The target was a MaoC family dehydratase from a Chloroflexota bacterium.

Target sequence: MLWEQRSRTSIRRVTDGPFLEDFKVGDVHRSPAGRTITQADNIWFSLLTNNQNPIHIDAHYASKTEFKRPLVNSVFTIGVVTGLMVPYTSQNGFALGWDEVKLPNPLFEGDTLYADSEVLDARESRSRTGWGIVKVRQRGFKPDGTVVLVMVRSFMVPTRAAAPRRDPPLPRD

Starting antibody Fv, numbered sequentially along each chain: VH: QVQLVQSGAEVRKPGASVKVSCKASGDSFIFVEISWVRQAPGQGLEWMGSILRLDGSTAYAQKFQGRVTITADESTSTAYMELSSLRSEDTAIYYCARWDIVDLPFDSWGKGTLVTVSS VL: DIQMTQSPSTLSASIGDRVTITCRASEGTRNYAAWYQQKPGKAPKLLIYKASTLASGAPSRFSGSGSGTDFTLTISSLQPDDFATYYCQQDSSTSITFGGGTKLEIK

Backbone model:
């Protein structure tokens, strides 16, 4: 029975959304795939961004802390949880800011992140015709449900009509 | 801290135009609107229109559509409101006010500019 | 444009009183109402936004409530500094509308 329902509803659609009109307050989306965090991610992001806190990049030092191993860079965690939800939130727009960022539990190298988002608000811009402001609450969590990030972020997003046309080039023969 | 500094009082005759300025000192944010709100003597507040600093997009109240023009000069962080075809009923204090488009409606106000329209 | 009907237009009260001012929108279903305080010769000052959120720097004796078309500003214990005119404002679309004002006078 589950197979028959999945078969009848398995029509795949290519979508370039979401656009402003697609956001309904209370809508929840979840990332379909997770992102495993590696040592390479943590060390590279920390050094790329000049975060030289030894708790992220020096395993000898980190072994002496209450965490006993390198803690994942918090800004990296924000970036991954944002990125996991971009196709459901801001991919047609741009960020305006973040509210309340909380890190309820630590994240470590080797952990896998999933994310969700809930639409808190969506409204038209007064002055910028065809654009609006959307606010979402996002969570980053491990496969066992442990929440490692909660944040609220706002972004500006166009209607489909106002958005630049996606027009990727085609290869030549 | 944002401070909105408005131009000084103006006196005009009916049929003329007036242009009022509003400088947003110390404000580097472009995701804000500068709005114009007027208040006739003894009367309430009346929104006239807004300009988004991001791209200069404007919105106008229906009552003022065609008579009001709101512009901005980002090099000086100054918004302007021009009202044409003045009548005695346009005698009012004209405020500029700042709206953070994410959350904070009219979180900062100028001190107002008195425009008097008389023969 | 959406009309905002604010009542009462004038309210007399004593220091220490609990004061309630109401606003009714002619239409709209959003919780985007704001409240402002204005003293003579001064610009309005934001007190409440999004119906119930206290603005930074506003005294905690001010509170807001309501949704849809009906909104309320409450002052829990009136202070001498609170005698002023109060305006509601809605922004549920691409336009902005203010209520007619409530002048709060000392009794």
């Amino acid at each position: 029975m589950l197979w028959e329902q999945r078969s009848r509803t398995s029509i795949r659609r290519v979508t370039d959304g979401p656009f402003l009109e697609d956001f309904k307050v209370g809508d929840v989306h979840r990332s379909p795939a997770g992102r495993t965090i590696t040592q390479a991610d943590n060390i590279w992001f920390s050094l790329l961004t000049n975060n030289q806190n030894p708790i992220h990049i020096d395993a000898h030092y980190a072994s002496k802390t209450e965490f006993k191993r390198p803690l994942v860079n918090s800004v990296f965690t924000i970036g991954v949880v944002t990125g996991l939800m971009v196709p459901y939130t801001s991919q047609n727009g741009f960020a305006l800011g973040w509210d309340e960022v909380k890190l309820p539990n630590p994240l470590f190298e080797g952990d896998t992140l999933y994310a969700d988002s809930e639409v808190l608000d969506a409204r038209e811009s007064r002055s910028r015709t065809g654009w609006g402001i959307v606010k979402v609450r996002q969570r980053g969590f491990k496969p066992d449900g442990t929440v490692v990030l909660v944040m609220v972020r706002s972004f500006m997003v166009p209607t489909r009509a106002a958005a630049p046309r996606r027009d990727p080039p085609l290869p030549r023969d | 801290q944002v401070q909105l500094v408005q131009s000084g009082a103006e006196v005009r005759k009916p049929g003329a135009s007036v242009k009022v300025s509003c400088k947003a000192s110390g404000d580097s944010f472009i995701f804000v609107e500068i709005s114009w709100v007027r208040q006739a003597p003894g009367q309430g507040l009346e929104w006239m229109g807004s300009i988004l600093r991001l791209d200069g997009s404007t919105a106008y109240a229906q009552k003022f559509q065609g008579r009001v023009t709101i512009t901005a000069d980002e090099s000086t962080s100054t918004a302007y409101m021009e009202l044409s075809s003045l009548r005695s009923e346009d005698t009012a204090i004209y405020y500029c006010a700042r709206w953070d488009i994410v959350d904070l409606p009219f979180d900062s106000w100028g001190k107002g500019t008195l425009v008097t329209v008389s023969s | 444009d959406i009309q905002m009907t604010q009542s009462p237009s004038t309210l007399s009260a004593s220091i220490g009183d609990r004061v309630t001012i109401t606003c009714r929108a002619s239409e709209g279903t959003r919780n985007y109402a704001a409240w402002y305080q204005q003293k003579p010769g001064k610009a309005p000052k934001l007190l409440i936004y999004k119906a119930s959120t206290l603005a930074s720097g506003a005294p905690s004796r001010f509170s807001g409530s309501g949704s849809g078309t009906d909104f309320t500003l409450t002052i829990s214990s009136l202070q001498p500094d609170d005698f002023a005119t109060y305006y509601c404002q809605q922004d549920s679309s691409t336009s902005i509308t203010f209520g007619g004002g409530t002048k709060l006078e000392i009794k």

All structures and binding effects described here were predicted, and none was measured.

The first design combined heavy-chain S50->G with light-chain T94->R. The serine had grazed target R126 and S127, and the threonine had grazed R126. Predicted binding was essentially unchanged, so the starting design remained the template. G50 brushed only S127, and R94 stayed at the fringe of R126, probably too peripheral for its added charge to matter.

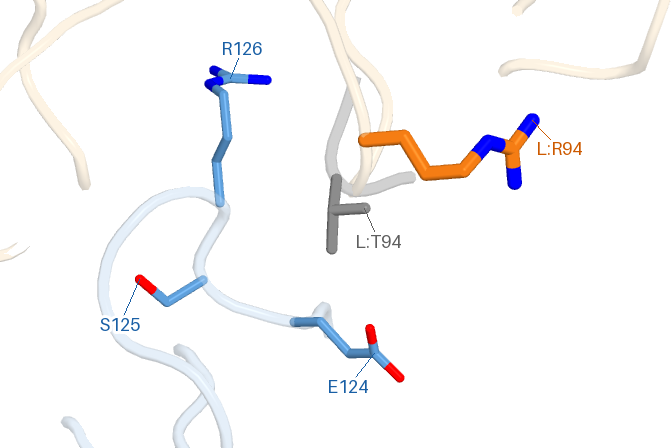
Light-chain T94->R near target E124, S125 and R126, with the old side chain gray, the new one orange and target residues blue. Here and below, any dashes link polar atoms that lie close in one sampled model; the discussion ignores those that don't recur across predictions.

Heavy-chain W99->T/I101->G altered CDR-H3, where W99 had rested against target R126, and I101 had contacted target L96 and M156 while its backbone hydrogen-bonded to R123. The pair was expected to reduce affinity sharply and was dropped. The antibody could no longer be placed reliably on the target. Lost nonpolar surface and a more flexible loop were plausible causes, though neither mutation was tested alone.

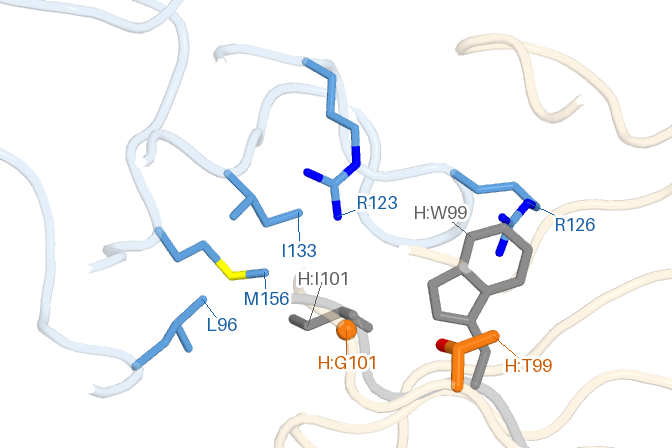
Heavy-chain W99->T/I101->G with target L96, R123, R126, I133 and M156.

Light-chain I96->Y replaced a CDR-L3 residue that lay against target R126. It was predicted to impair binding, and isoleucine stayed. The tyrosine kept the contact and hydrogen-bonded to R126, as did the backbone of light-chain D91, but heavy-chain framework residue W47 lost touch with that arginine. The larger ring seemingly disturbed the fit around R126 more than the new bonds repaid.

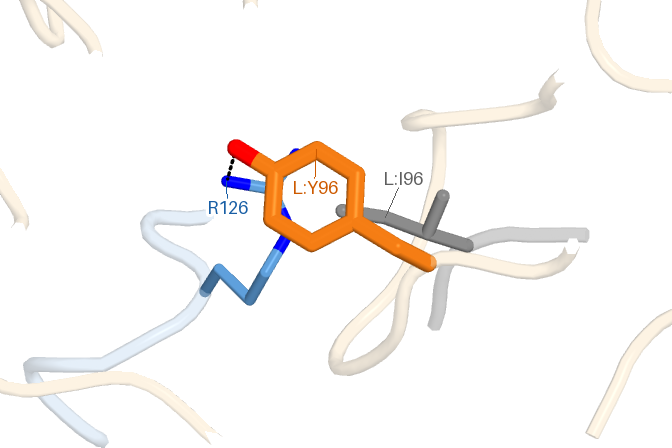
Light-chain I96->Y beside target R126.

Next came heavy-chain L54->Y/W99->Q. L54 in CDR-H2 had touched target F94, and W99 had touched target R126. This design was expected to enhance affinity and became the template. Y54 reached both F94 and target R128, while Q99 hydrogen-bonded to R126. Light-chain Y32 gained a hydrogen bond to target R123, although heavy-chain I101 lost contact with target M156. An aromatic ring and an amide can each suit arginine, so either mutation might have supplied the gain.

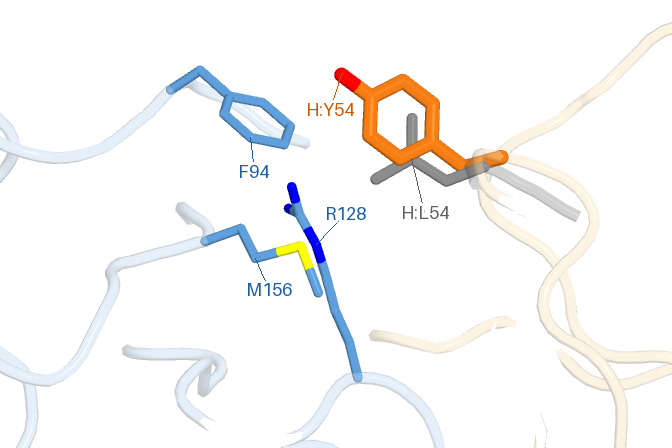
Heavy-chain L54->Y with target F94, R128 and M156.

Heavy-chain L52->W and light-chain I96->F enlarged residues that had contacted target R128 and R126, respectively. Together they were predicted to impair binding severely, and neither was kept. No dependable bound arrangement emerged. Crowding was a possible cause, consistent with the earlier tyrosine at light-chain 96, but the tryptophan could also have contributed.

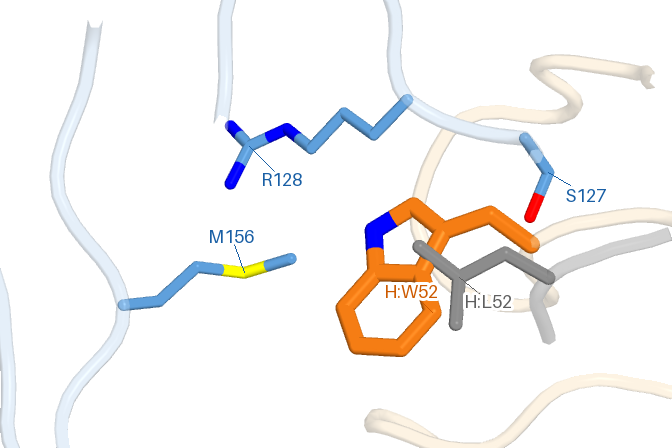
Heavy-chain L52->W with target S127, R128 and M156.

Heavy-chain F31->L/Y54->D exchanged two aromatic residues. F31 in CDR-H1 had covered target F94 and L96, and Y54 had met target F94 and R128. The mutations were expected to reduce affinity, leaving the template unchanged. L31 reached only F94, while D54 left F94 and formed a salt bridge with R128. Light-chain R30 also lost its hydrogen bond to the target A122 backbone. The new charge pair apparently could not compensate for the lost contacts.

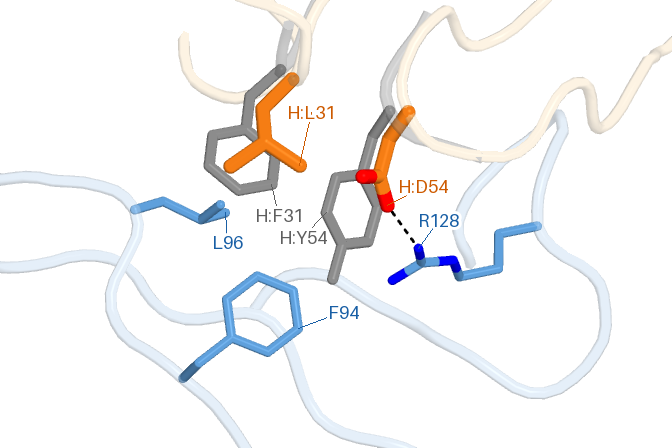
Heavy-chain F31->L/Y54->D with target F94, L96 and R128.

In heavy-chain S50->F/Y54->H, the serine had sat at the edge of target R126 and S127, and the tyrosine against target F94 and R128. The design was predicted to impair binding greatly and was set aside. Its position on the target was uncertain, leaving no contacts to interpret. Since glycine had been tolerated at heavy-chain 50, phenylalanine may have been too large, although the histidine's share was unknown.

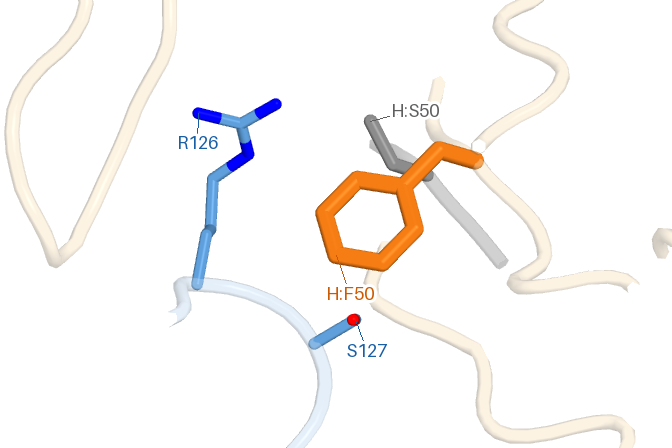
Heavy-chain S50->F near target R126 and S127.

Heavy-chain L52->F was paired with light-chain T29->I. L52 in CDR-H2 had leaned on target R128, whereas T29 in CDR-L1 had no persistent target contact. The pair was predicted to improve binding, and both mutations entered the template. F52 retained R128 and also reached target M156, while I29 still made no lasting contact. Heavy-chain E33 gained a hydrogen bond to the target S127 backbone, and light-chain Y32 lost its bond to target R123. The phenyl ring's reach offered a likely explanation, but an indirect effect of I29 remained possible.

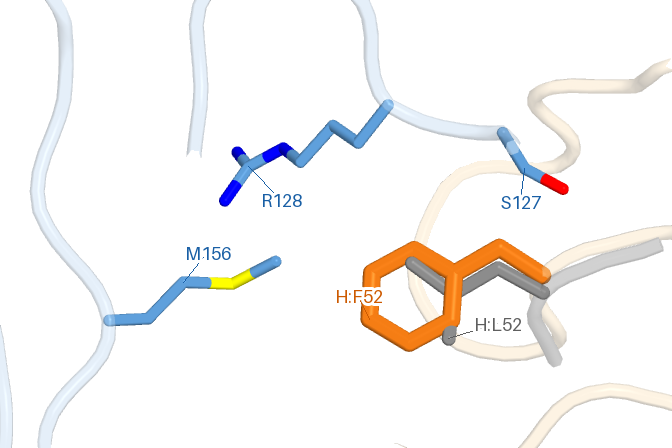
Heavy-chain L52->F with target S127, R128 and M156.

Heavy-chain Y54->F and light-chain Y32->F each removed a hydroxyl. In this template, Y54 contacted target R128, while Y32 hydrogen-bonded to target D121 and lay against R123. The change was expected to reduce affinity, so both tyrosines stayed. F54 still met R128, and F32 touched D121 and R123 without the hydrogen bond. Leaving that carboxylate beside a nonpolar ring was probably costly, though the two mutations were not separated.

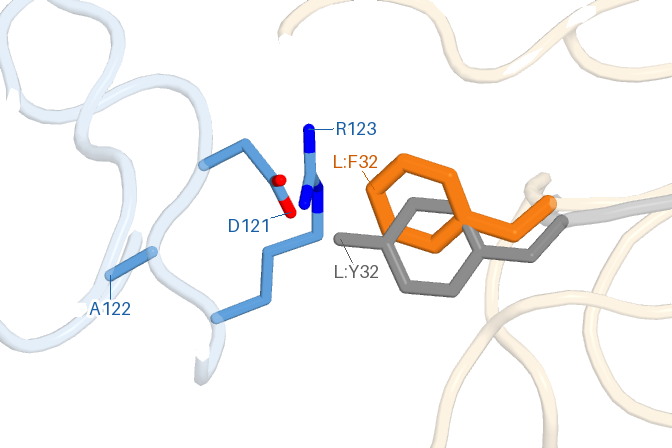
Light-chain Y32->F with target D121, A122 and R123.

Another design joined heavy-chain T58->D to light-chain S92->F. T58 had skimmed target S127, and S92 had no regular partner on the target. It was predicted to impair binding and was not adopted. The new residues were just as peripheral, and heavy-chain S57 even gained contact with target R128, so the contacts did not explain the result.

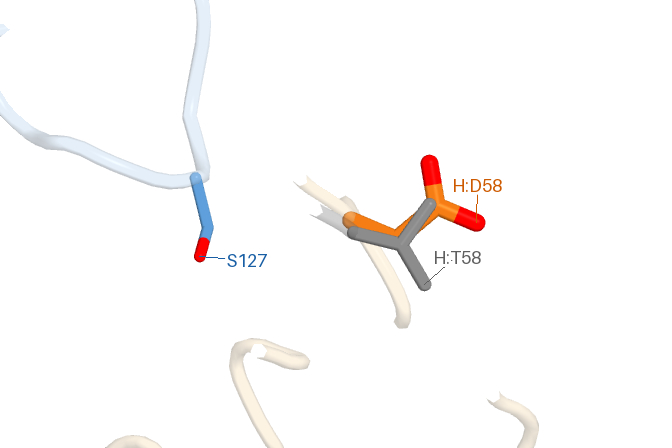
Heavy-chain T58->D near target S127.

Heavy-chain F29->D changed a CDR-H1 residue with no sustained target contact. This mutation was expected to enhance affinity and was carried into the template. D29 did not engage the target either, but heavy-chain D55 and S57 now settled against target R128. The effect was presumably indirect, perhaps through a shift in the neighboring loops or a more favorable charge for this arginine-rich site.

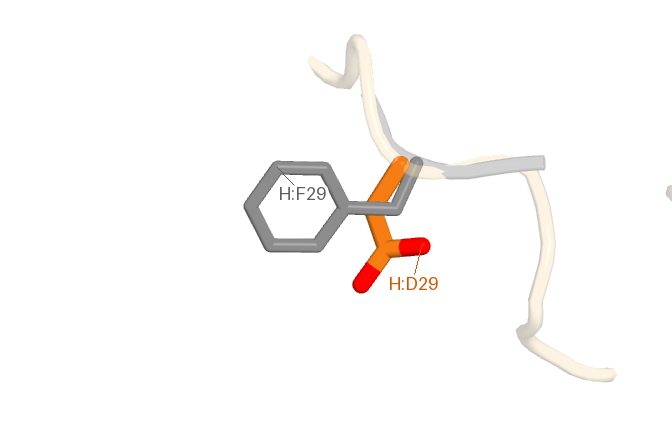
Heavy-chain F29->D, with no target residue close enough to be drawn.

Heavy-chain Q99->L and light-chain I96->L both concerned target R126, which had hydrogen-bonded to the glutamine and rested on the isoleucine. The combination was predicted to impair binding, and the template stood. Both leucines made only glancing contact with R126, suggesting that the arginine had lost a polar partner as well as a closely fitting surface.

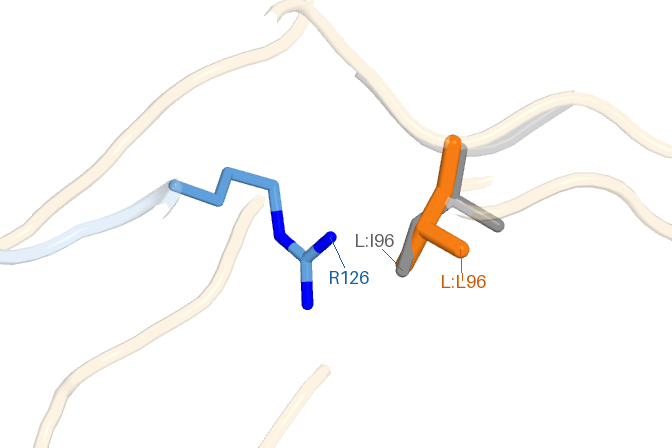
Light-chain I96->L beside target R126.

Heavy-chain A59->D came with light-chain S92->N. The alanine had nestled against target R126 and S127, while the serine had no stable contact. These mutations were expected to reduce affinity and were discarded. D59 touched the same residues without forming a salt bridge, N92 remained unengaged, and heavy-chain E33 lost its bond to the S127 backbone. Another carboxylate may have unsettled an already acidic pocket.

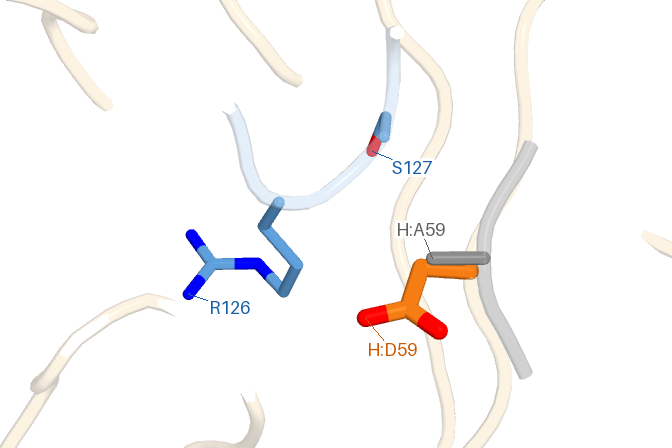
Heavy-chain A59->D with target R126 and S127.

Heavy-chain Y54->A/T58->D replaced the ring lying against target R128 and the threonine bordering target S127. The design was predicted to impair binding and was not retained. A54 made no consistent contact, and D58 only brushed S127. Losing the ring probably mattered, but T58->D had also appeared in an earlier unfavorable pair and could have shared responsibility.

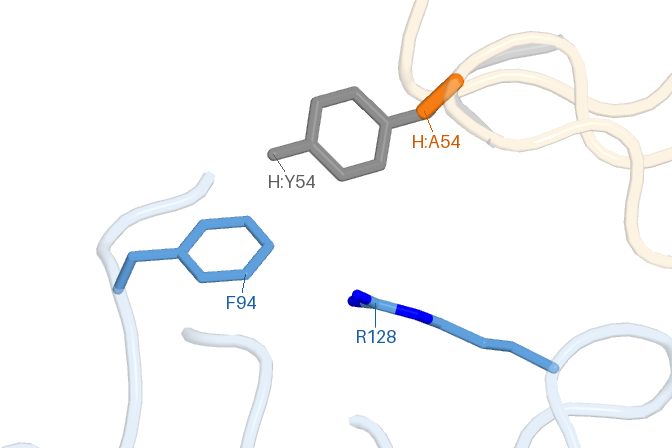
Heavy-chain Y54->A with target F94 and R128.

The best design overall carried heavy-chain F29->D/L52->F/L54->Y/W99->Q and light-chain T29->I. Together these mutations were predicted to improve binding greatly over the start, with moderate confidence in the modelled interface.

Final sequence: VH: QVQLVQSGAEVRKPGASVKVSCKASGDSDIFVEISWVRQAPGQGLEWMGSIFRYDGSTAYAQKFQGRVTITADESTSTAYMELSSLRSEDTAIYYCARQDIVDLPFDSWGKGTLVTVSS VL: DIQMTQSPSTLSASIGDRVTITCRASEGIRNYAAWYQQKPGKAPKLLIYKASTLASGAPSRFSGSGSGTDFTLTISSLQPDDFATYYCQQDSSTSITFGGGTKLEIK

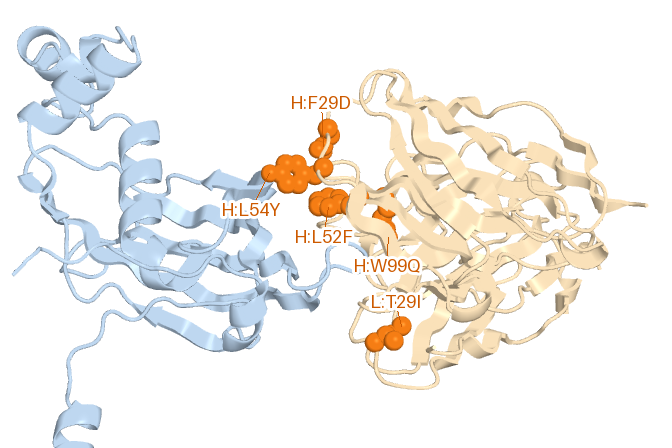
The final complex, with the target pale blue, the antibody pale orange and side chains differing from the start as orange spheres.

The predictions favored a binder built around the target's R126, S127 and R128 loop. R126 was best served by acidic partners at heavy-chain E33 and light-chain D91, an amide at heavy-chain 99, and close nonpolar contact from heavy-chain W47 and A59 and light-chain I96. Target R128 suited the rings of heavy-chain F52 and Y54 alongside the charge of D55, with aspartate at heavy-chain 29 apparently helping indirectly.

On the target's strands, the preferred designs covered F94, L96 and M156 with hydrophobic heavy-chain F31, F52, I101 and V102. They offered target D121 a hydroxyl from light-chain Y32 and a positive charge from light-chain R30.

The clearest thing to avoid was tyrosine at light-chain 96. Paired mutations also argued, less directly, against phenylalanine or leucine there, bulk at heavy-chain 50, tryptophan at heavy-chain 52, acids at heavy-chain 58 or 59, and smaller residues at heavy-chain 31, 54 or 101. An added hydrogen bond or salt bridge did not ensure better predicted binding when it came at the expense of the surrounding fit.